# Redesigning a nanobody against a halobacterial peroxiredoxin

A phenylalanine in one of the target's loops is the landmark of this site, an aromatic ring with acidic residues close by. The target is a thioredoxin-dependent peroxiredoxin from Halobacteria, possibly just one domain of it, and the binder is a nanobody. Every structure and binding effect described here is inferred by computation, not observed in an experiment.

Target sequence: MTMGETIPDFTLTGAKGTEIREFTLSSVAGDRPALLVFYIYDYSPVCETQICEINDSEWLMFNDDVTVLGISTDGPYSHRQFIADEDITYPLLSDGDLTVYEACGMTEDGADGAPEPKRGLVIVDGSRTVRYRWQPDDNWDAWDTAKMRETYDVLAALSSA

Starting nanobody: QVQLVESGGGLVQAGDSLRLSCAASGLTFSTYLLGWFRQAPGREREFVASISIKGTPKYGTDSVKGRFAISRDNAKNTMYLQMNSLKPEDTAVYYCAAKDVLYDSDNLVYWGQGTQVTVSS

A model of the two together, with the target as the first chain:
Amino acid sequence: MTMGETIPDFTLTGAKGTEIREFTLSSVAGDRPALLVFYIYDYSPVCETQICEINDSEWLMFNDDVTVLGISTDGPYSHRQFIADEDITYPLLSDGDLTVYEACGMTEDGADGAPEPKRGLVIVDGSRTVRYRWQPDDNWDAWDTAKMRETYDVLAALSSA
Amino acid sequence: QVQLVESGGGLVQAGDSLRLSCAASGLTFSTYLLGWFRQAPGREREFVASISIKGTPKYGTDSVKGRFAISRDNAKNTMYLQMNSLKPEDTAVYYCAAKDVLYDSDNLVYWGQGTQVTVSS
């Protein structure tokens, strides 16, 4: 768990709407808190539910005091199509090398000892200090909608500071 | 400069209908997630309805569902909120909001100045 630790800035290729480009955390978020939504695959049912339920939060989507970024192992063309299919309104970033996953403590040892990605949530403040983390016990556990309230409480407190 | 301008508010009696409009200049609605919010005196701003770029509506509370209908007309660069069977509890300033979901990566949300709706009993 990396609560209270600072994550490095990062740049990943990703998609927003129909645009594929690079997204840098410090540029997109500035001094605002960021919700980093780590998932595995765009079209897997569990990850799809997580991404879409965050997208359904009007408080979050119509709030320019916070930034939301999805991060998965899929490439940007998969992201672009998933955005189009599910009407996603926030960027989806590609970290196939797991560099940002590792920097955020979102990896585990696989069966062969190589790192594997973990699903979860991370909130960082404007200094990229971790203020919230959550991971399911198993990547394929059902999305827990209680996490929407937990993230709301954290982001609202950070936005009002 | 981007501007969103609401119109169509006013004083009406319970049971009446109103249609609110939100017209934009400086942006093209077709790439925007659009929404209506409202704020009554002494209360926090409340979500009323949104409509995606594909035209899929969402509604806030159960008291709004079935009475209000959001729509968009991209050719006129305008969004609408049809409000039927108005109640005194619908009294508020109504704000339109727009967020570019295709091209703008800065996570900006534009807000209108608001239009007053007052429903007398």

Residues are numbered sequentially along each chain, not by an antibody scheme.

In the starting model, that phenylalanine, Phe62, is surrounded by the binder's Leu33 (CDR1), Phe37 (framework), Ser50 (CDR2), and Ala97 and Val109 (CDR3). CDR2 also reaches the target's Asp56 and Asp87, while CDR3 runs past target Lys16, Gly17 and Arg21. Each variant is built from the best design so far and compared with it.

## 1. K99R, N107R and V109A

These changes all fall in CDR3. The binder's Lys99 and Asn107 hydrogen-bond to the target backbone at Met61 and Val66, respectively, and its Val109 rests against target Phe62 and Asp64.

In the model, the combination appears to compromise binding. Arg99 keeps its hydrogen bond, but Arg107 finds no lasting partner. Ala109 still touches the ring and bonds to target Asp64 through its backbone. The lost bond at 107 or the smaller side chain at 109 could be responsible.

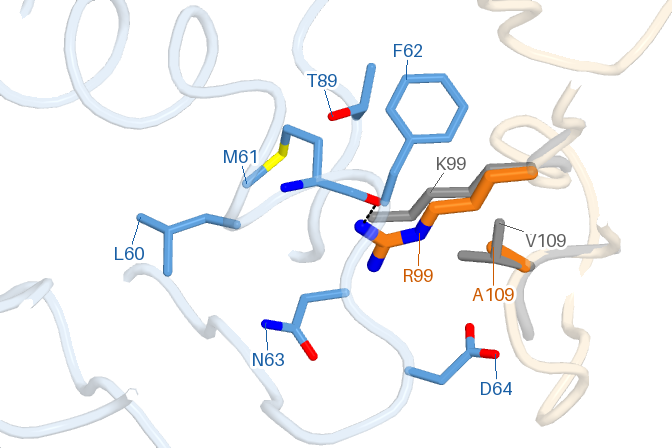
V109A and K99R near target Met61, Phe62 and Asp64, with old side chains in gray, new ones in orange and target residues in blue. Throughout, dashed lines are the polar contacts of just the one model drawn; the text goes by what most predictions agree on, which may be fewer bonds.

## 2. V109Q

The binder's Val109, which lies against target Phe62 and Asp64, becomes glutamine.

Taken alone, this change is predicted to make binding far weaker. No reliable bound structure emerges, so there are no new contacts to inspect. A longer, polar side chain probably fits poorly where compact valine meets the ring.

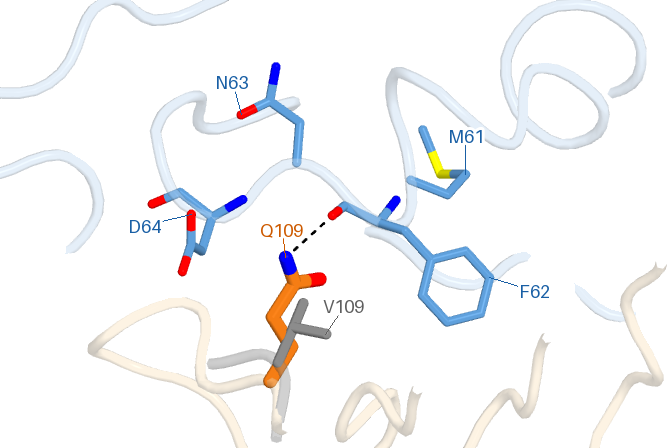
V109Q beside target Phe62 and Asp64.

## 3. S50R and V109E

The binder's Ser50 in CDR2 and Val109 in CDR3 both touch target Phe62. They become arginine and glutamate.

Against the target, this variant is computed to perform far worse than the starting design, and its placement is uncertain. Glutamate would bring a negative charge close to target Asp64, in a position that has just rejected glutamine. That could suffice, leaving the effect of S50R unknown.

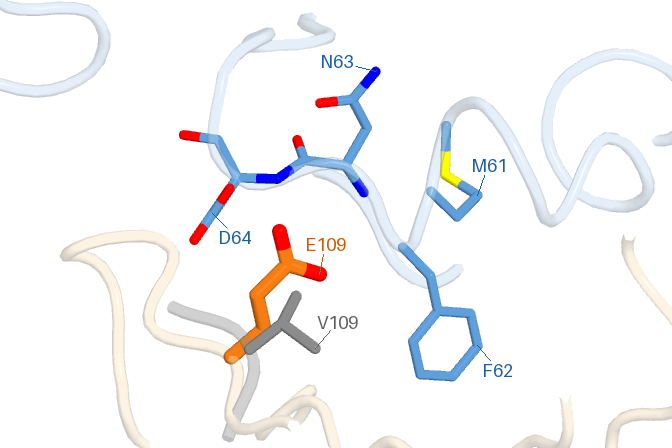
V109E next to target Phe62, Asn63 and Asp64.

## 4. V101T, L102Y and V109A

In CDR3, Val101 pairs backbone to backbone with target Gly17 and contacts target Thr89. The binder's Leu102 leans on the same glycine, and its Val109 on target Phe62 and Asp64.

The prediction is that these changes impair binding. Thr101 and Tyr102 only graze the target, and the contacts with its Gly17 disappear, while Ala109 stays on the ring. This stretch of CDR3 seems to have loosened, though no single change can be blamed.

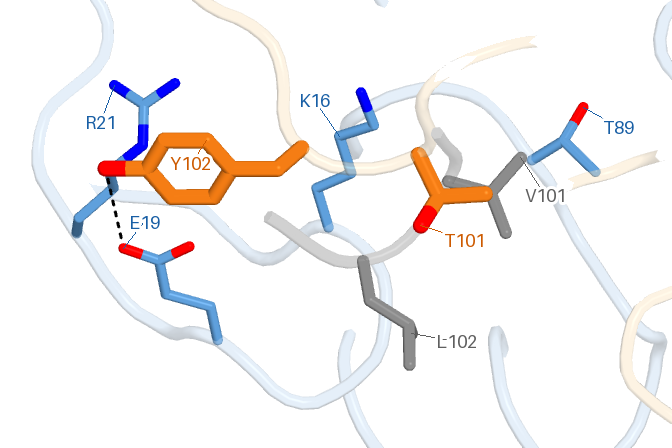
L102Y and V101T near target Lys16, Glu19 and Thr89, with the old binder laid onto the new pose.

## 5. S52T and D106E

Ser52 in CDR2 hydrogen-bonds to target Asp87, and Asp106 in CDR3 only brushes target Arg32.

By the model's estimate, this variant may well bind as tightly as the starting design. Thr52 keeps the hydroxyl bond and adds packing against the aspartate, while Glu106 bonds to target Arg32 through its backbone. Both changes preserve the original chemistry, which may explain the even result. Neither is kept.

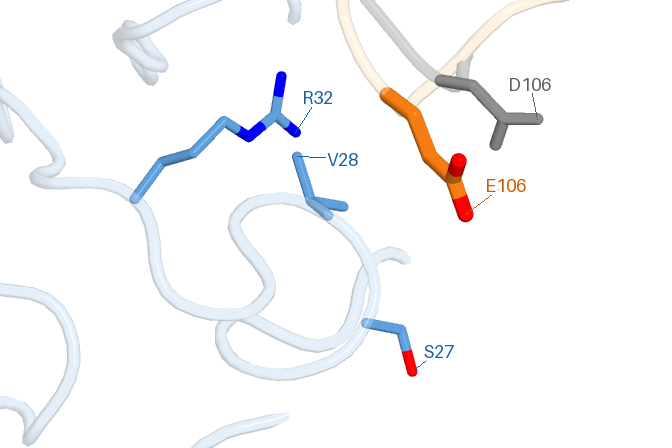
D106E near target Val28 and Arg32.

## 6. I53Y, K58R and S105D

In CDR2, Ile53 hardly reaches target Asp87, and Lys58 forms a salt bridge with target Asp56. Ser105 in CDR3 hydrogen-bonds to target Arg21.

This variant's predicted performance is on par with the starting design. Tyr53 settles against target Asp87, Arg58 bridges target Asp56 and Glu58, and Asp105 pairs with target Arg21. However, the binder's Asp100 loses its backbone bond to target Lys16. Gains and losses may cancel, and the starting design stays.

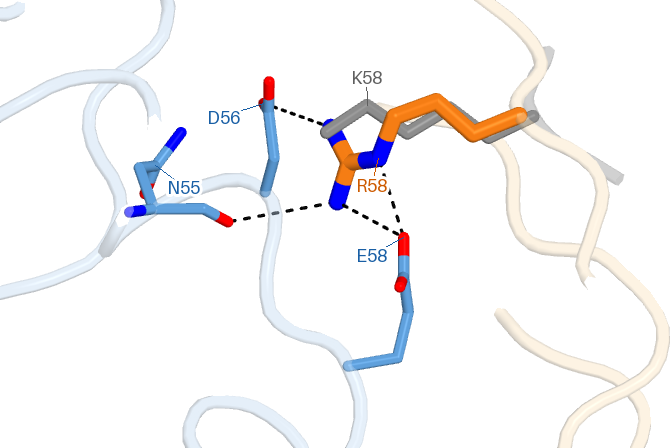
K58R facing target Asp56 and Glu58.

## 7. G35H, L102Q and S105T

Gly35 in CDR1 sits just within reach of target Phe62. In CDR3, Leu102 contacts target Gly17, and Ser105 bonds to target Arg21.

Together, the changes appear to compromise predicted binding severely, leaving no trustworthy model of the complex. Histidine may crowd the space that glycine leaves beside the ring, but the CDR3 changes could also contribute.

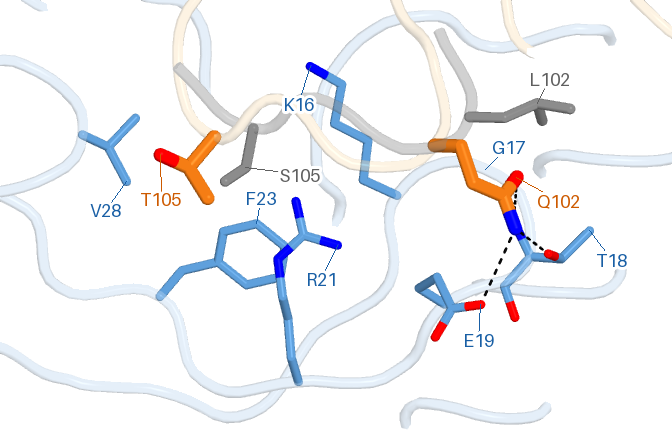
L102Q and S105T near target Gly17, Glu19 and Arg21.

## 8. S50R and L108K

Ser50 in CDR2 touches target Phe62, and Leu108 in CDR3 makes only glancing contact with target Asp64.

The model suggests that this variant may well bind more tightly than the starting design, and it becomes the best design so far. Arg50 lies against the ring, forms salt bridges with target Asp56 and Glu58, and bonds to the backbone of target Asn55. The binder's Lys58 also gains contacts with those acids, while Lys108 remains peripheral.

Arginine suits this spot because its long stem can cover a ring while its charged tip reaches carboxylates. It is the likelier source of the gain, although it is not tested alone. The result also points to V109E as the problem in variant 3.

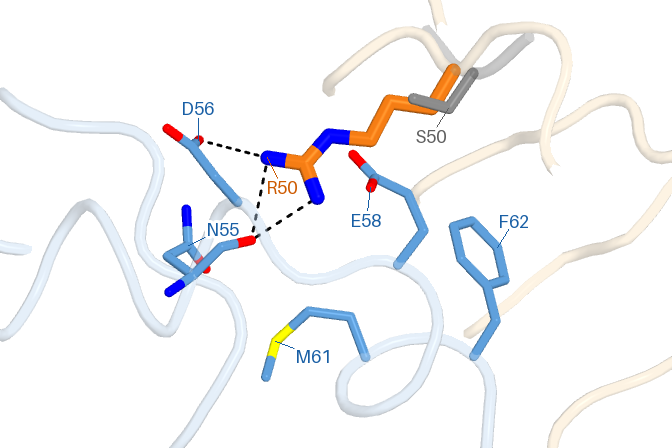
S50R among target Asn55, Asp56, Glu58 and Phe62.

## 9. V101F

Val101 in CDR3, which rests on target Thr89, is replaced by phenylalanine.

Against the target, this variant is expected to perform worse than the best design so far. Phe101 contacts target Lys16 as well as Thr89, but the binder's Leu102 loses its contact with target Thr18. The larger side chain may gain its contacts by displacing the neighbouring part of the loop.

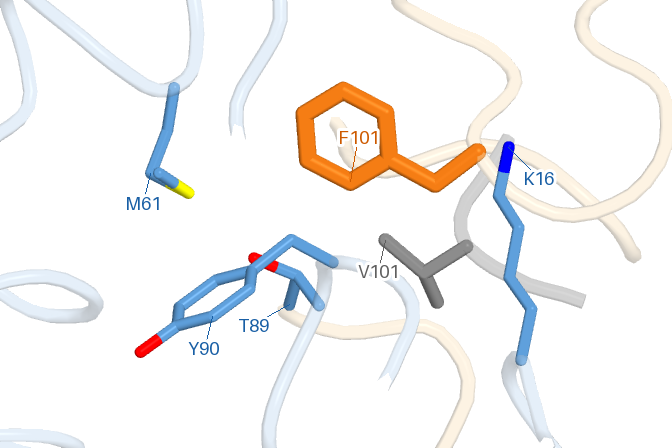
V101F near target Lys16 and Thr89.

## 10. D100P and Y103W

In CDR3, the backbone of Asp100 bonds to target Lys16, and Tyr103 lies against target Glu19.

In the model, the pair appears to be neutral for binding and is not kept. Pro100 preserves the backbone bond, and Trp103 spreads over target Lys16, Arg21, Phe23 and Val28. Meanwhile, the binder's Val101, Leu102 and Asn107 each give up contact with the target, so the loop seems to trade one hold for another.

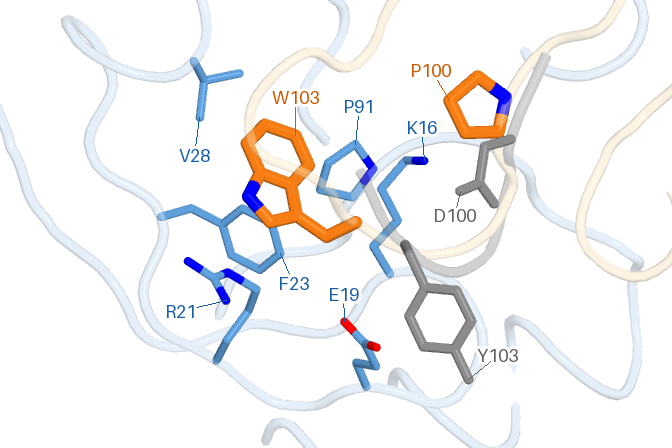
Y103W and D100P near target Lys16, Arg21, Phe23 and Val28.

## 11. S52N and V109E

The binder's Ser52 bonds to target Asp87. Its Val109 contacts target Phe62 and Asp64, with a backbone bond to the latter.

This variant is predicted to bind far less tightly than the best design so far, with no dependable binding position. As in variant 3, glutamate beside a target ring and acid is the main suspect. S52N cannot be judged separately.

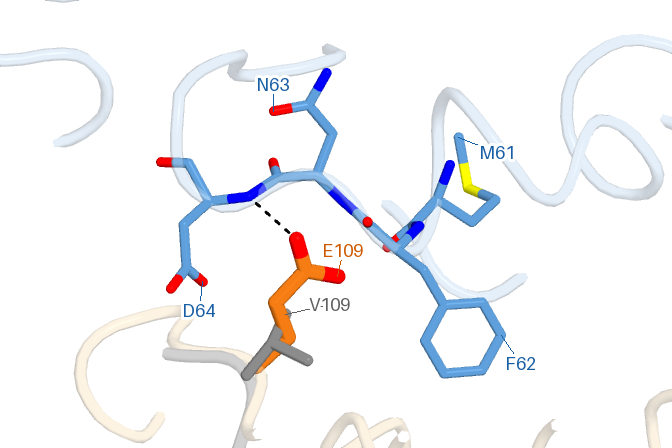
V109E with target Met61, Phe62 and Asp64.

## 12. L33R and L34I

In CDR1, Leu33 packs against target Phe62, which Leu34 scarcely touches.

The computed performance is far worse than that of the best design so far. Arg33 retains contact with the ring, forms a salt bridge with target Glu58 and bonds to the backbone of target Asn55. The binder's Lys58 and Arg50, respectively, lose those same interactions, and Ile34 stays marginal. The new arginine may simply compete for partners that were already satisfied.

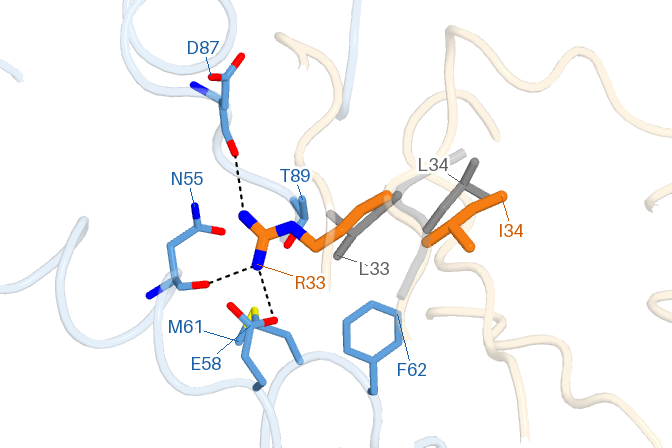
L33R and L34I near target Asn55, Glu58, Phe62 and Thr89.

## 13. G35D and V109N

The binder's Gly35 lies at the edge of target Phe62, while its Val109 contacts both that ring and target Asp64.

These changes appear to damage predicted binding badly, and no convincing complex forms. Both put polar groups near the ring, where they would probably shed water without finding good partners. Either could be responsible.

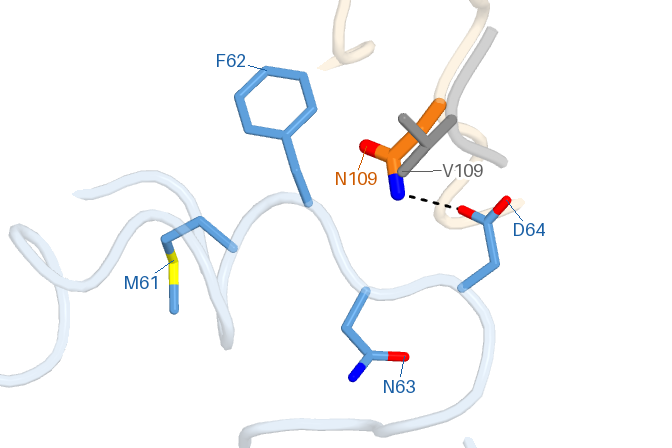
V109N beside target Phe62 and Asp64.

## 14. L33Y

Leu33 in CDR1, part of the pocket around target Phe62, becomes tyrosine.

Taken alone, this change is expected to leave binding far weaker than in the best design so far. Tyr33 touches target Phe62 and Thr89, but the binder's Arg50 loses its bond to target Asn55, and its Leu102 leaves target Thr18. These losses hardly explain so large a drop. Since arginine at 33 also disturbs Arg50, the position may lack room for anything longer than leucine.

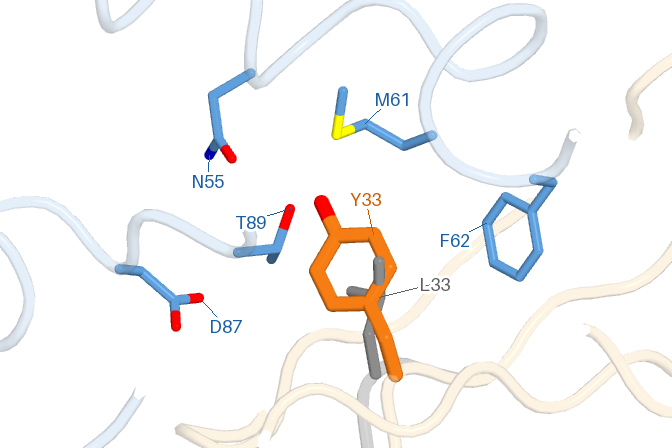
L33Y near target Asn55, Phe62 and Thr89.

## 15. L102I

Leu102 in CDR3 rests on target Gly17 and Thr18. Isoleucine has the same size but branches closer to the backbone.

Against the target, this variant is predicted to perform better, making it the best design so far. Ile102 shifts onto target Glu19, and its backbone bonds to target Arg21, which the binder's Tyr103 and Ser105 also engage. The binder's Lys108 gains a salt bridge with target Asp64. The earlier branch probably favors a loop shape that fits the target's strand.

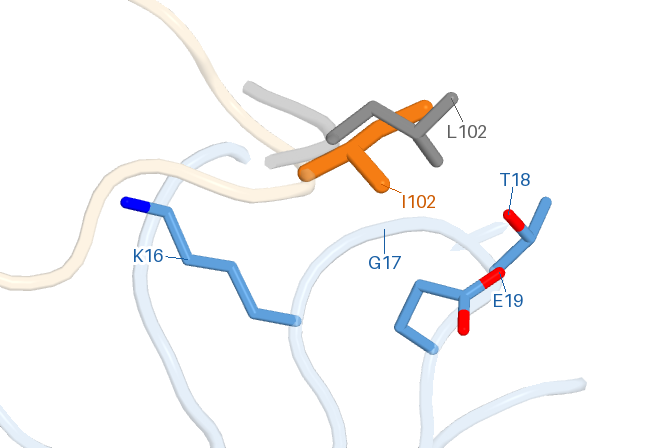
L102I alongside target Gly17, Thr18 and Glu19.

## 16. K99L, V101Y and N107L

The binder's Lys99 bonds to the backbone of target Met61, and its Asn107 to that of target Asn63 and Val66. Its Val101 pairs with target Gly17 and touches Thr89.

The model indicates that these CDR3 changes greatly compromise binding. Leu99 and Tyr101 find packing around target Thr89, but Leu107 makes little contact, and the hydrogen bonds at all the changed positions vanish. The binder's Ile102 also loses its hold. Extra hydrophobic surface apparently cannot replace these polar anchors.

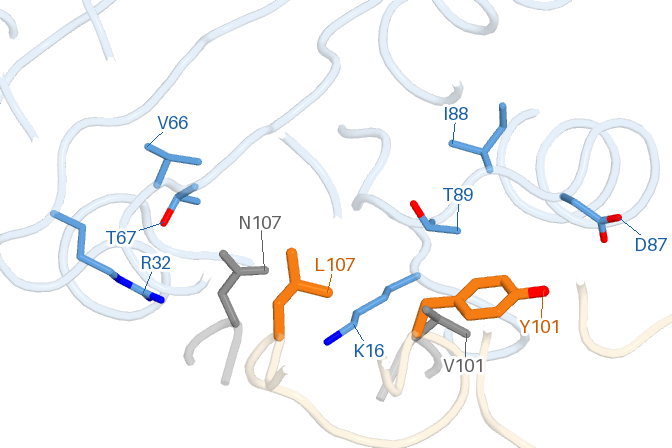
V101Y and N107L near target Lys16, Val66, Ile88 and Thr89.

## 17. V101T

The binder's Val101, backbone-paired with target Gly17 and resting on target Thr89, becomes threonine.

On its own, this change is predicted to leave binding about as tight as in the best design so far, so valine stays. Thr101 keeps both interactions. Threonine has nearly the shape of valine, whereas the bulky phenylalanine and tyrosine variants fare poorly, so size probably matters more here than polarity.

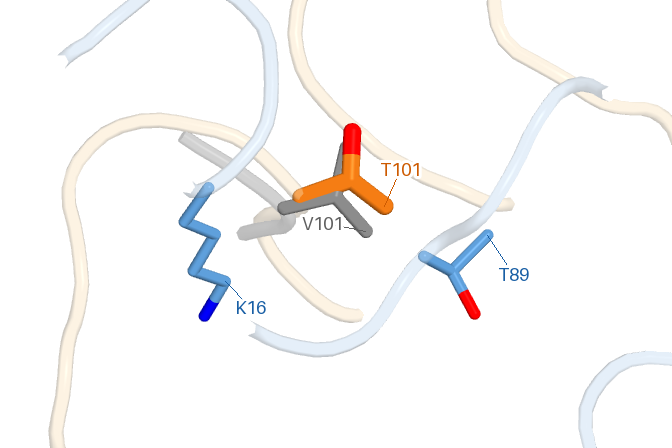
V101T near target Lys16 and Thr89.

## 18. S52T, K99R and S105D

Ser52 in CDR2 bonds to target Asp87. In CDR3, Lys99 bonds to the backbone of target Met61, and Ser105 to target Arg21.

This variant is computed to perform better than the best design so far and replaces it. Thr52 adds packing to its hydrogen bond. Arg99 bonds to target Met61 and Thr89, despite approaching the like charge of target Lys16. Asp105 forms a salt bridge with target Arg21 and contacts target Phe23 and Val28. The binder's Arg50 and Lys58 lose some interactions with the acidic patch.

Each change appeared earlier in a variant that brought no gain. Their value may depend on the accompanying residues, and none can take the credit alone.

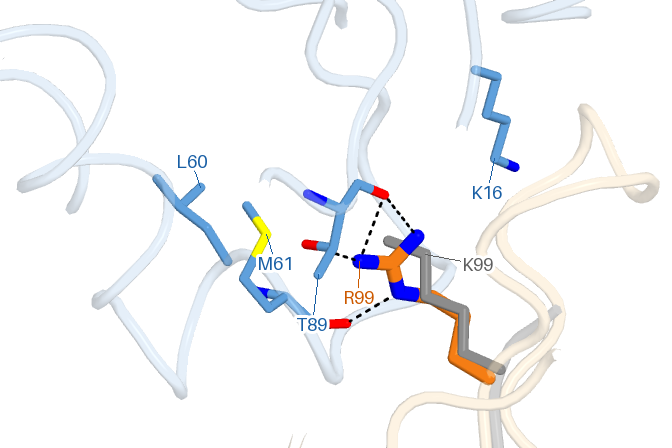
K99R among target Lys16, Met61 and Thr89.

## What this target wants from a binder

The best design overall is variant 18, carrying S50R, S52T, K99R, L102I, S105D and L108K. It is predicted to bind far better than the starting nanobody, and its interface is modelled with confidence.

Final nanobody: QVQLVESGGGLVQAGDSLRLSCAASGLTFSTYLLGWFRQAPGREREFVARITIKGTPKYGTDSVKGRFAISRDNAKNTMYLQMNSLKPEDTAVYYCAARDVIYDDDNKVYWGQGTQVTVSS

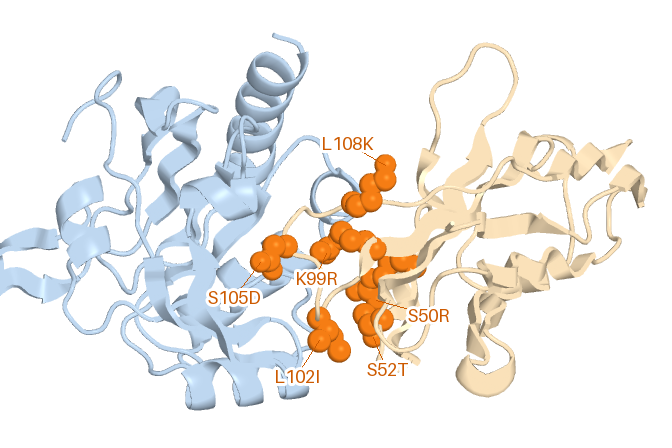
The final complex, with the target in pale blue, the binder in pale orange and side chains that differ from the start as orange spheres.

The predictions favor a snug, mostly nonpolar pocket for target Phe62, built from the binder's Leu33, Phe37, Ala97 and Val109, with glycine retained at 35. Around it they favor matched polar groups: the binder's Arg50 and Lys58 facing target Asp56 and Glu58, and a small hydroxyl side chain at 52 for target Asp87.

In CDR3, they favor a long hydrogen-bond donor at 99, a small branched residue at 101, isoleucine at 102 and asparagine at 107. Aspartate at 105 suits target Arg21, at least in the final combination.

They disfavor polar replacements for the binder's Val109, longer side chains at 33 and aromatic bulk at 101. More generally, they argue against adding a contact that displaces an existing one, especially the hydrogen bonds that hold CDR3 against the target.